Q: What is the target?

A: It is a Paraburkholderia protein containing a UbiC transcription regulator-associated domain, and the sequence may represent just one domain. The binder is a nanobody.

Q: The target sequence is MLCVRKTIWMDDAPIMHDTTYLSPDIGNEVVDEFGERFVVDALVRHSIHVTKTHLVIDAAPASAEVEEIFGIPNGYPMLRRLYRMVTSDPGITVYGVLQAPFDRLACTVDFP

The starting nanobody is EVQLVESGGGLVQPGGSLRLSCVGSGRTYRITSMGWYRQAPGQEPEFLARILKGDTTVYADSVKGRFTISRDLAKSTVYLQMDYLKPEDTAVYYCNAKLRGEPEEAWGQGTQVTVSS

With each chain numbered sequentially, where do they meet?

A: The site joins the target's N-terminal strand to a nearby helical stretch. In the binder's CDR2, Thr57 and Tyr59 form backbone hydrogen bonds with target Arg5 and Cys3, while Leu52, Thr56 and Val58 cover a largely nonpolar patch. Binder Lys53 and Lys98 form salt bridges with target Glu36 and Asp32, and framework residues Phe47, Asp61 and Lys64 add contacts around the start of the strand.

All structures here are computed, and every effect comes from a model's assessment of the interface, not from measurement. Each trial is compared with the parent, the best design so far.

Q: What happens with L52N, T56Y and Y59M?

A: Together they are predicted to diminish binding sharply, and no reliable pose emerges. In the parent, Leu52 rests on target Phe34 and Gly35, Thr56 touches Phe34 and hydrogen-bonds to Lys6, and Tyr59 lies against Arg5. Polar asparagine may suit the first spot poorly and tyrosine may crowd the second, but the effects cannot be separated.

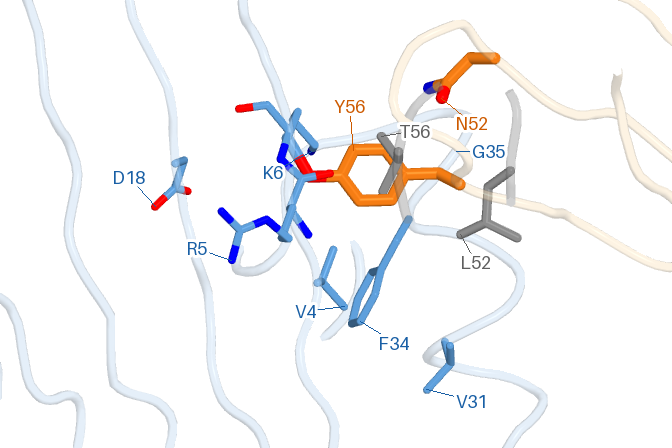
T56Y and L52N near target Lys6, Val31, Phe34 and Gly35, with old side chains gray, new ones orange and target residues blue. These views use one predicted model apiece and draw its polar contacts as dashes; the text follows the consensus of the predictions, so the two can differ.

Q: And T57L with E102D?

A: Predicted binding is essentially unchanged, so the parent stays. Leu57 keeps the bond to target Arg5, which uses the backbone and needs no threonine hydroxyl. Position 102 in CDR3 has no steady contact either way. Binder Lys98 loses its contacts with Asp32, and Lys64 its packing on Tyr21, at no evident net cost.

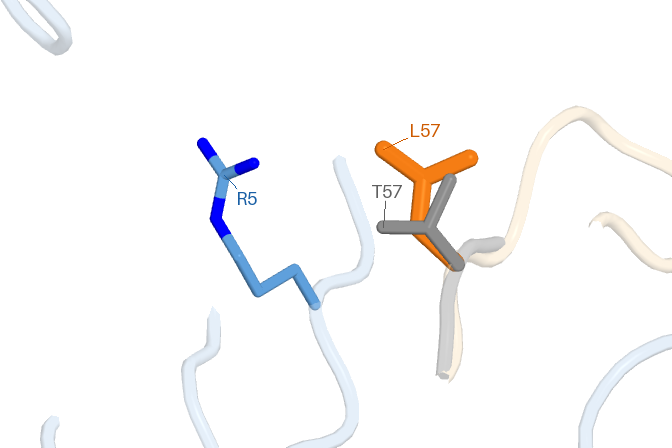
T57L beside target Arg5.

Q: What about K53S, T56W and K98S?

A: This set is predicted to diminish binding greatly. There is no trustworthy pose to inspect, but serines cannot replace the salt bridges to target Glu36 and Asp32, and tryptophan may be too large for the spot beside Lys6 and Phe34.

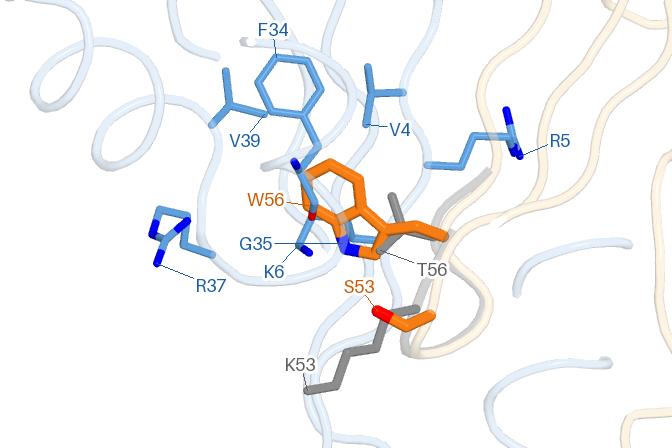
T56W and K53S near target Lys6, Phe34 and Gly35, with the variant laid onto the parent's pose.

Q: How do L52G, T57S and V58S fare?

A: They are predicted to diminish binding severely, leaving the placement uncertain. The parent's Val58 nestles against target Leu2, Val4 and Val31. Making it serine while removing Leu52's side chain probably strips away much of the hydrophobic contact. Serine at 57 could in principle keep the backbone bond.

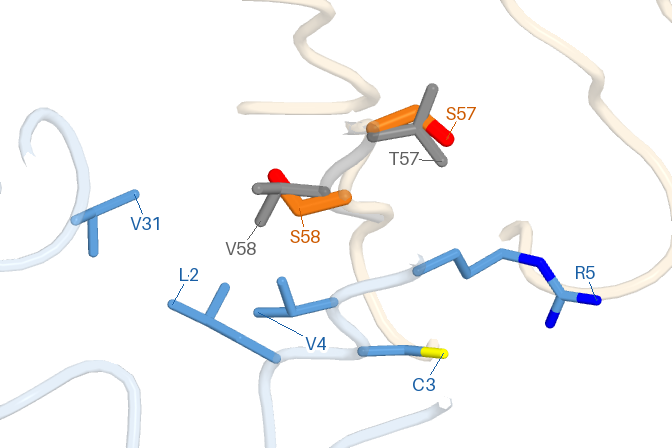
V58S and T57S near target Leu2, Val4, Arg5 and Val31, with the variant superimposed on the parent's pose.

Q: What does K53R with V58F do?

A: The pair is predicted to diminish binding by a wide margin, with no convincing pose. Arginine preserves the positive charge facing target Glu36, so the likelier suspect is phenylalanine, which may not fit where valine meets Leu2, Val4 and Val31.

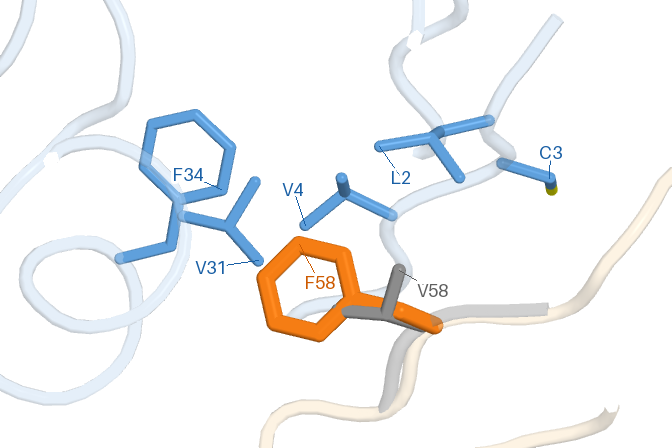
V58F near target Leu2, Val4, Val31 and Phe34, with the variant overlaid on the parent's pose.

Q: And L52A with Y59R?

A: These are also predicted to diminish binding greatly, and the model cannot place the binder reliably. Alanine offers little surface to target Phe34 and Gly35, while arginine replaces a ring lying against Arg5 with a like charge. Either could contribute.

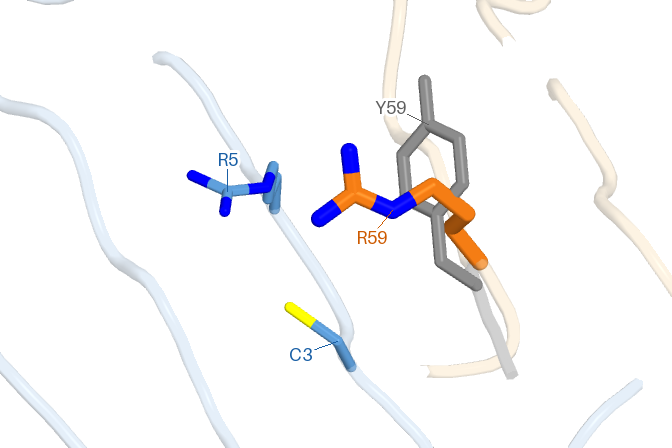
Y59R beside target Cys3 and Arg5.

Q: What does K98R do?

A: It is predicted to boost binding, and this design becomes the parent. Lys98 in CDR3 packs against target Asp32 and forms a salt bridge with it. Arginine keeps the bridge and shifts its packing to Asn28, where it can also hydrogen-bond. Its longer reach and broad guanidinium group plausibly let it engage both residues.

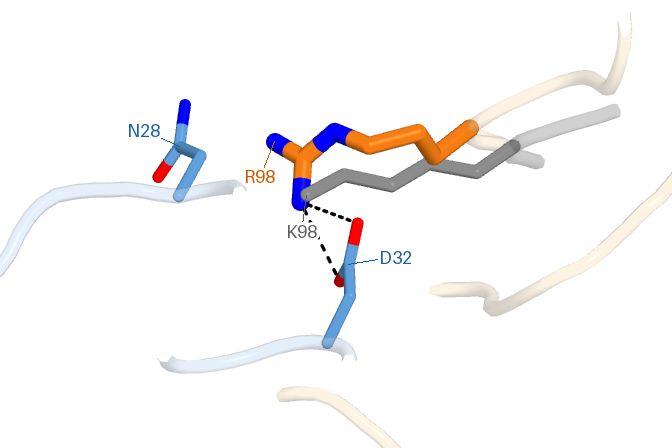
K98R beside target Asn28 and Asp32.

Q: How about L52Y with Y59L?

A: The combination is predicted to diminish binding steeply, and yields no dependable pose. In this parent, Leu52 touches target Asp32 as well as Phe34 and Gly35, a space tyrosine may overfill. Leucine at 59 also gives up the flat ring against Arg5.

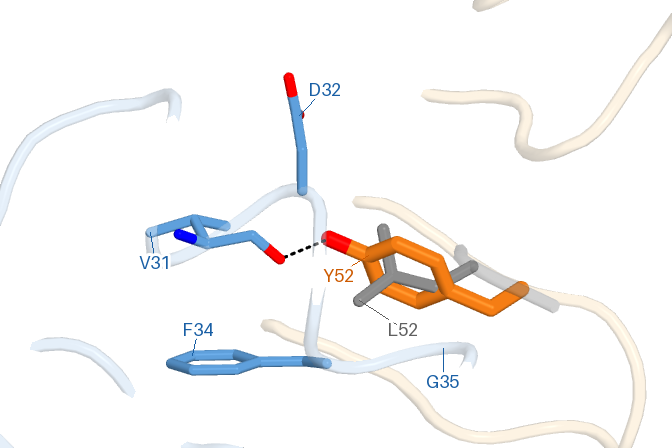
L52Y near target Val31, Asp32, Phe34 and Gly35.

Q: And L52I alone?

A: It is predicted to diminish binding greatly. Isoleucine still touches target Asp32 and Gly35 but trades Phe34 for Val31, and binder Thr56 loses its hydrogen bond to Lys6. Leucine and isoleucine are equal in size and similarly hydrophobic, which suggests that shape matters here: branching nearer the backbone seems to spoil the fit against Phe34.

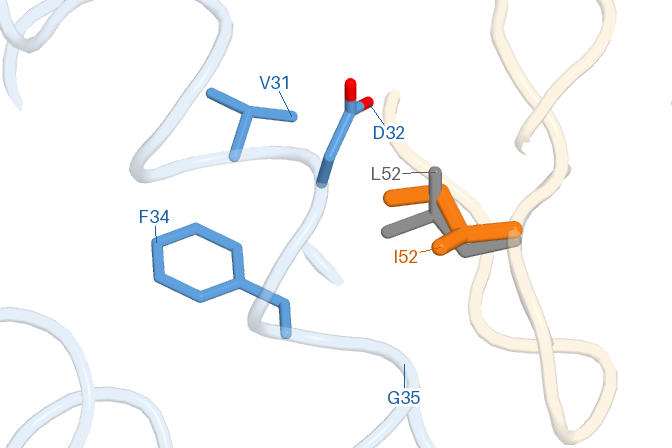
L52I near target Val31, Asp32, Phe34 and Gly35.

Q: What comes of K53R, T56V and T57L?

A: They leave predicted binding about level, so the parent is kept. Arg53 only grazes target Gly35 and Glu36, where lysine has packing and a salt bridge. Val56 gives up the hydrogen bond to Lys6 but packs on Lys6, Phe34 and now Gly35. Leu57 retains the backbone bond to Arg5. Gains and losses may cancel.

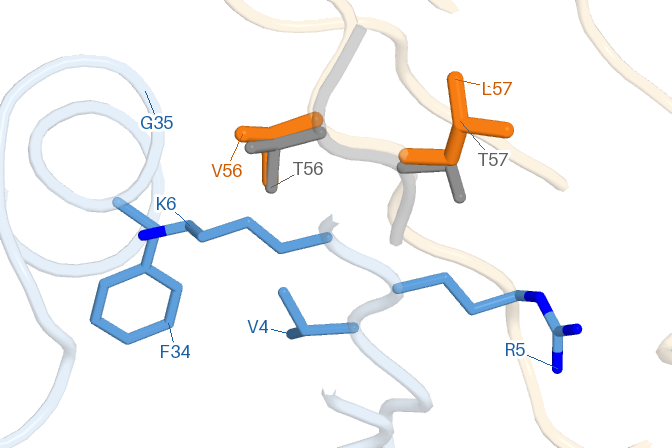
T56V and T57L near target Arg5, Lys6, Phe34 and Gly35.

Q: And K53R, T57G and Y59K?

A: This trio is predicted to diminish binding heavily, with no credible pose. Flexible glycine could loosen the backbone that pairs with the target strand, and lysine at 59 would bring positive charge toward target Arg5. With K53R present in the previous, neutral trial, these two are the stronger suspects.

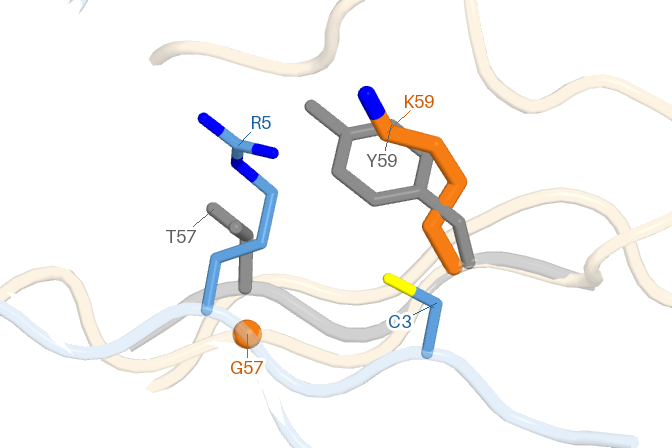
Y59K and T57G beside target Cys3 and Arg5, with the variant laid onto the parent's pose.

Q: What about K53L, T56S and T57I?

A: They are predicted to diminish binding markedly, and the pose is again unresolved. Leucine cannot form a salt bridge with target Glu36, and serine lacks a methyl group that may help Thr56 pack against Lys6 and Phe34. Isoleucine's part is unclear.

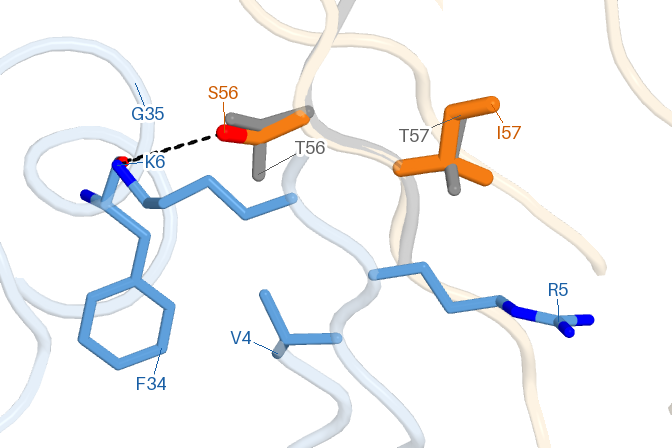
T56S and T57I near target Arg5, Lys6, Phe34 and Gly35.

Q: How do R30N, T56V and T57L fare?

A: Together they are predicted to boost binding, and all three carry forward. Val56, shaped like threonine but nonpolar, again exchanges the Lys6 hydrogen bond for packing that extends to target Gly35. Leu57 keeps its backbone bond to Arg5. Position 30 in CDR1 has no steady contact before or after. Compared with the neutral trial containing T56V and T57L, this design both retains Lys53 and adds Asn30, so no single mutation can take the credit.

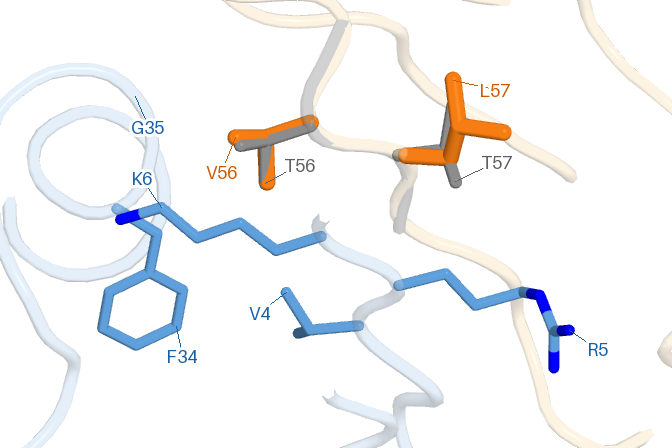
T56V and T57L near target Val4, Arg5, Lys6, Phe34 and Gly35.

Q: What happens with L52M and Y59D?

A: The pair is predicted to diminish binding substantially. Met52 touches target Val31 and Gly35 but loses Asp32 and Phe34. Asp59 keeps the backbone bond to Cys3 and swaps tyrosine's packing on Arg5 for a salt bridge, while binder Leu57 gains packing on Arg5. The loss of Phe34 echoes L52I, though removing the tyrosine ring may matter too. A new salt bridge does not guarantee a better design.

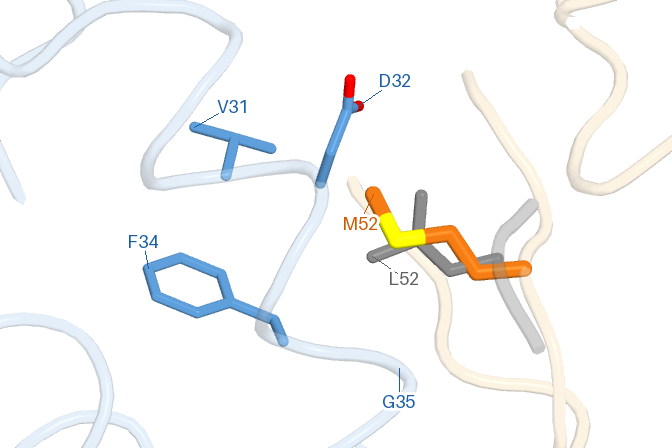
L52M near target Val31, Asp32, Phe34 and Gly35.

Q: And K53R with R98K?

A: These swaps are predicted to diminish binding, though less drastically. Both salt bridges survive, but Arg53 no longer packs on target Gly35. Lys98 packs on Asp32 and gives up arginine's packing and hydrogen bond with Asn28, while binder Leu52 loses touch with Asp32. This fits the earlier K98R result and suggests that charge alone is not enough.

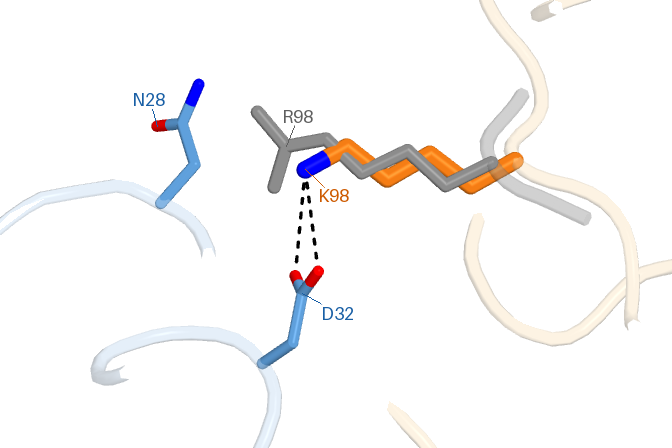
R98K beside target Asn28 and Asp32.

Q: What do L99K and R100L do?

A: They are predicted to boost binding, and both are kept. Neither CDR3 position has a steady contact in the parent. Leu100 now lies against target Asp32, Glu33 and Glu36, presumably on the carbon portions of these acidic residues, although binder Arg98 loses its hydrogen bond to Asn28. The added packing is a plausible cause, but Lys99, still without a steady contact, might help indirectly.

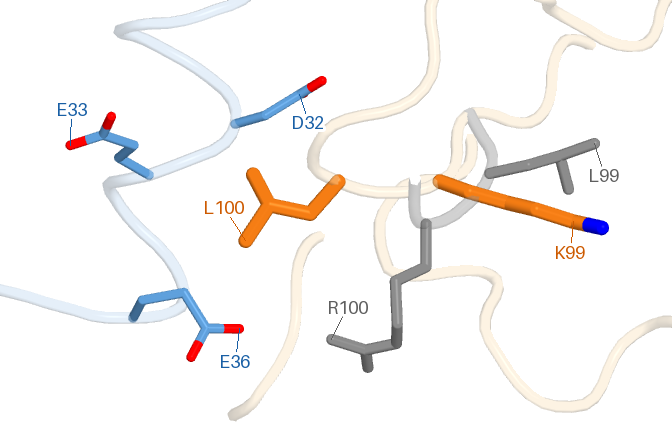
R100L and L99K near target Asp32, Glu33 and Glu36, with the old binder laid onto the new pose.

Q: Which design is best overall?

A: That last one, carrying R30N, T56V, T57L, K98R, L99K and R100L. It is predicted to bind far better than the start, with a confidently modelled interface that also includes a hydrogen bond from binder Ser33 to target Asp32.

Its sequence is EVQLVESGGGLVQPGGSLRLSCVGSGRTYNITSMGWYRQAPGQEPEFLARILKGDVLVYADSVKGRFTISRDLAKSTVYLQMDYLKPEDTAVYYCNARKLGEPEEAWGQGTQVTVSS

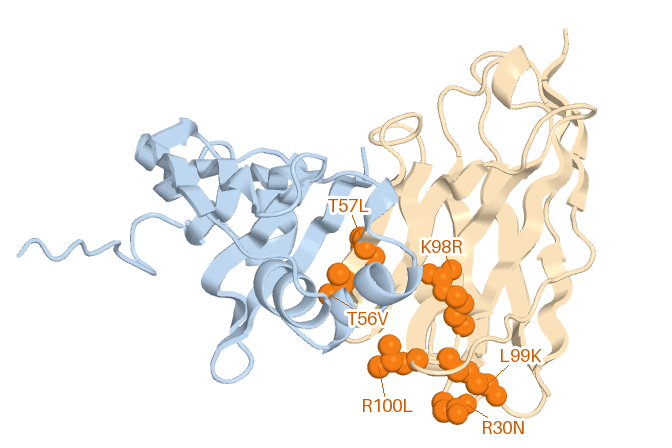
The whole final complex, with the target pale blue, the binder pale orange and side chains that differ from the start as orange spheres.

Q: What does this target want from a binder?

A: The predictions favor a CDR2 that pairs with the target strand through the backbone at 57 and 59, with closely fitting side chains around it: Leu52 on target Phe34 and Gly35, a compact valine or threonine at 56, and Val58 on Leu2, Val4 and Val31. Position 57 accepts leucine or threonine. Tyr59 against Arg5 appears worth keeping, though it is never changed alone. Framework Phe47, Asp61 and Lys64 contribute contacts but go untested.

Along the acidic helix, the predictions favor binder Lys53 for Glu36, Arg98 for Asp32 and Asn28, and Leu100, introduced with Lys99, for extra packing.

They disfavor replacing Leu52, even with isoleucine. On the weaker evidence of combined mutations, they also argue against aromatic bulk at 56 or 58, glycine or serine at 56 through 58, charged residues at 59, and removing the positive charges that face the helix.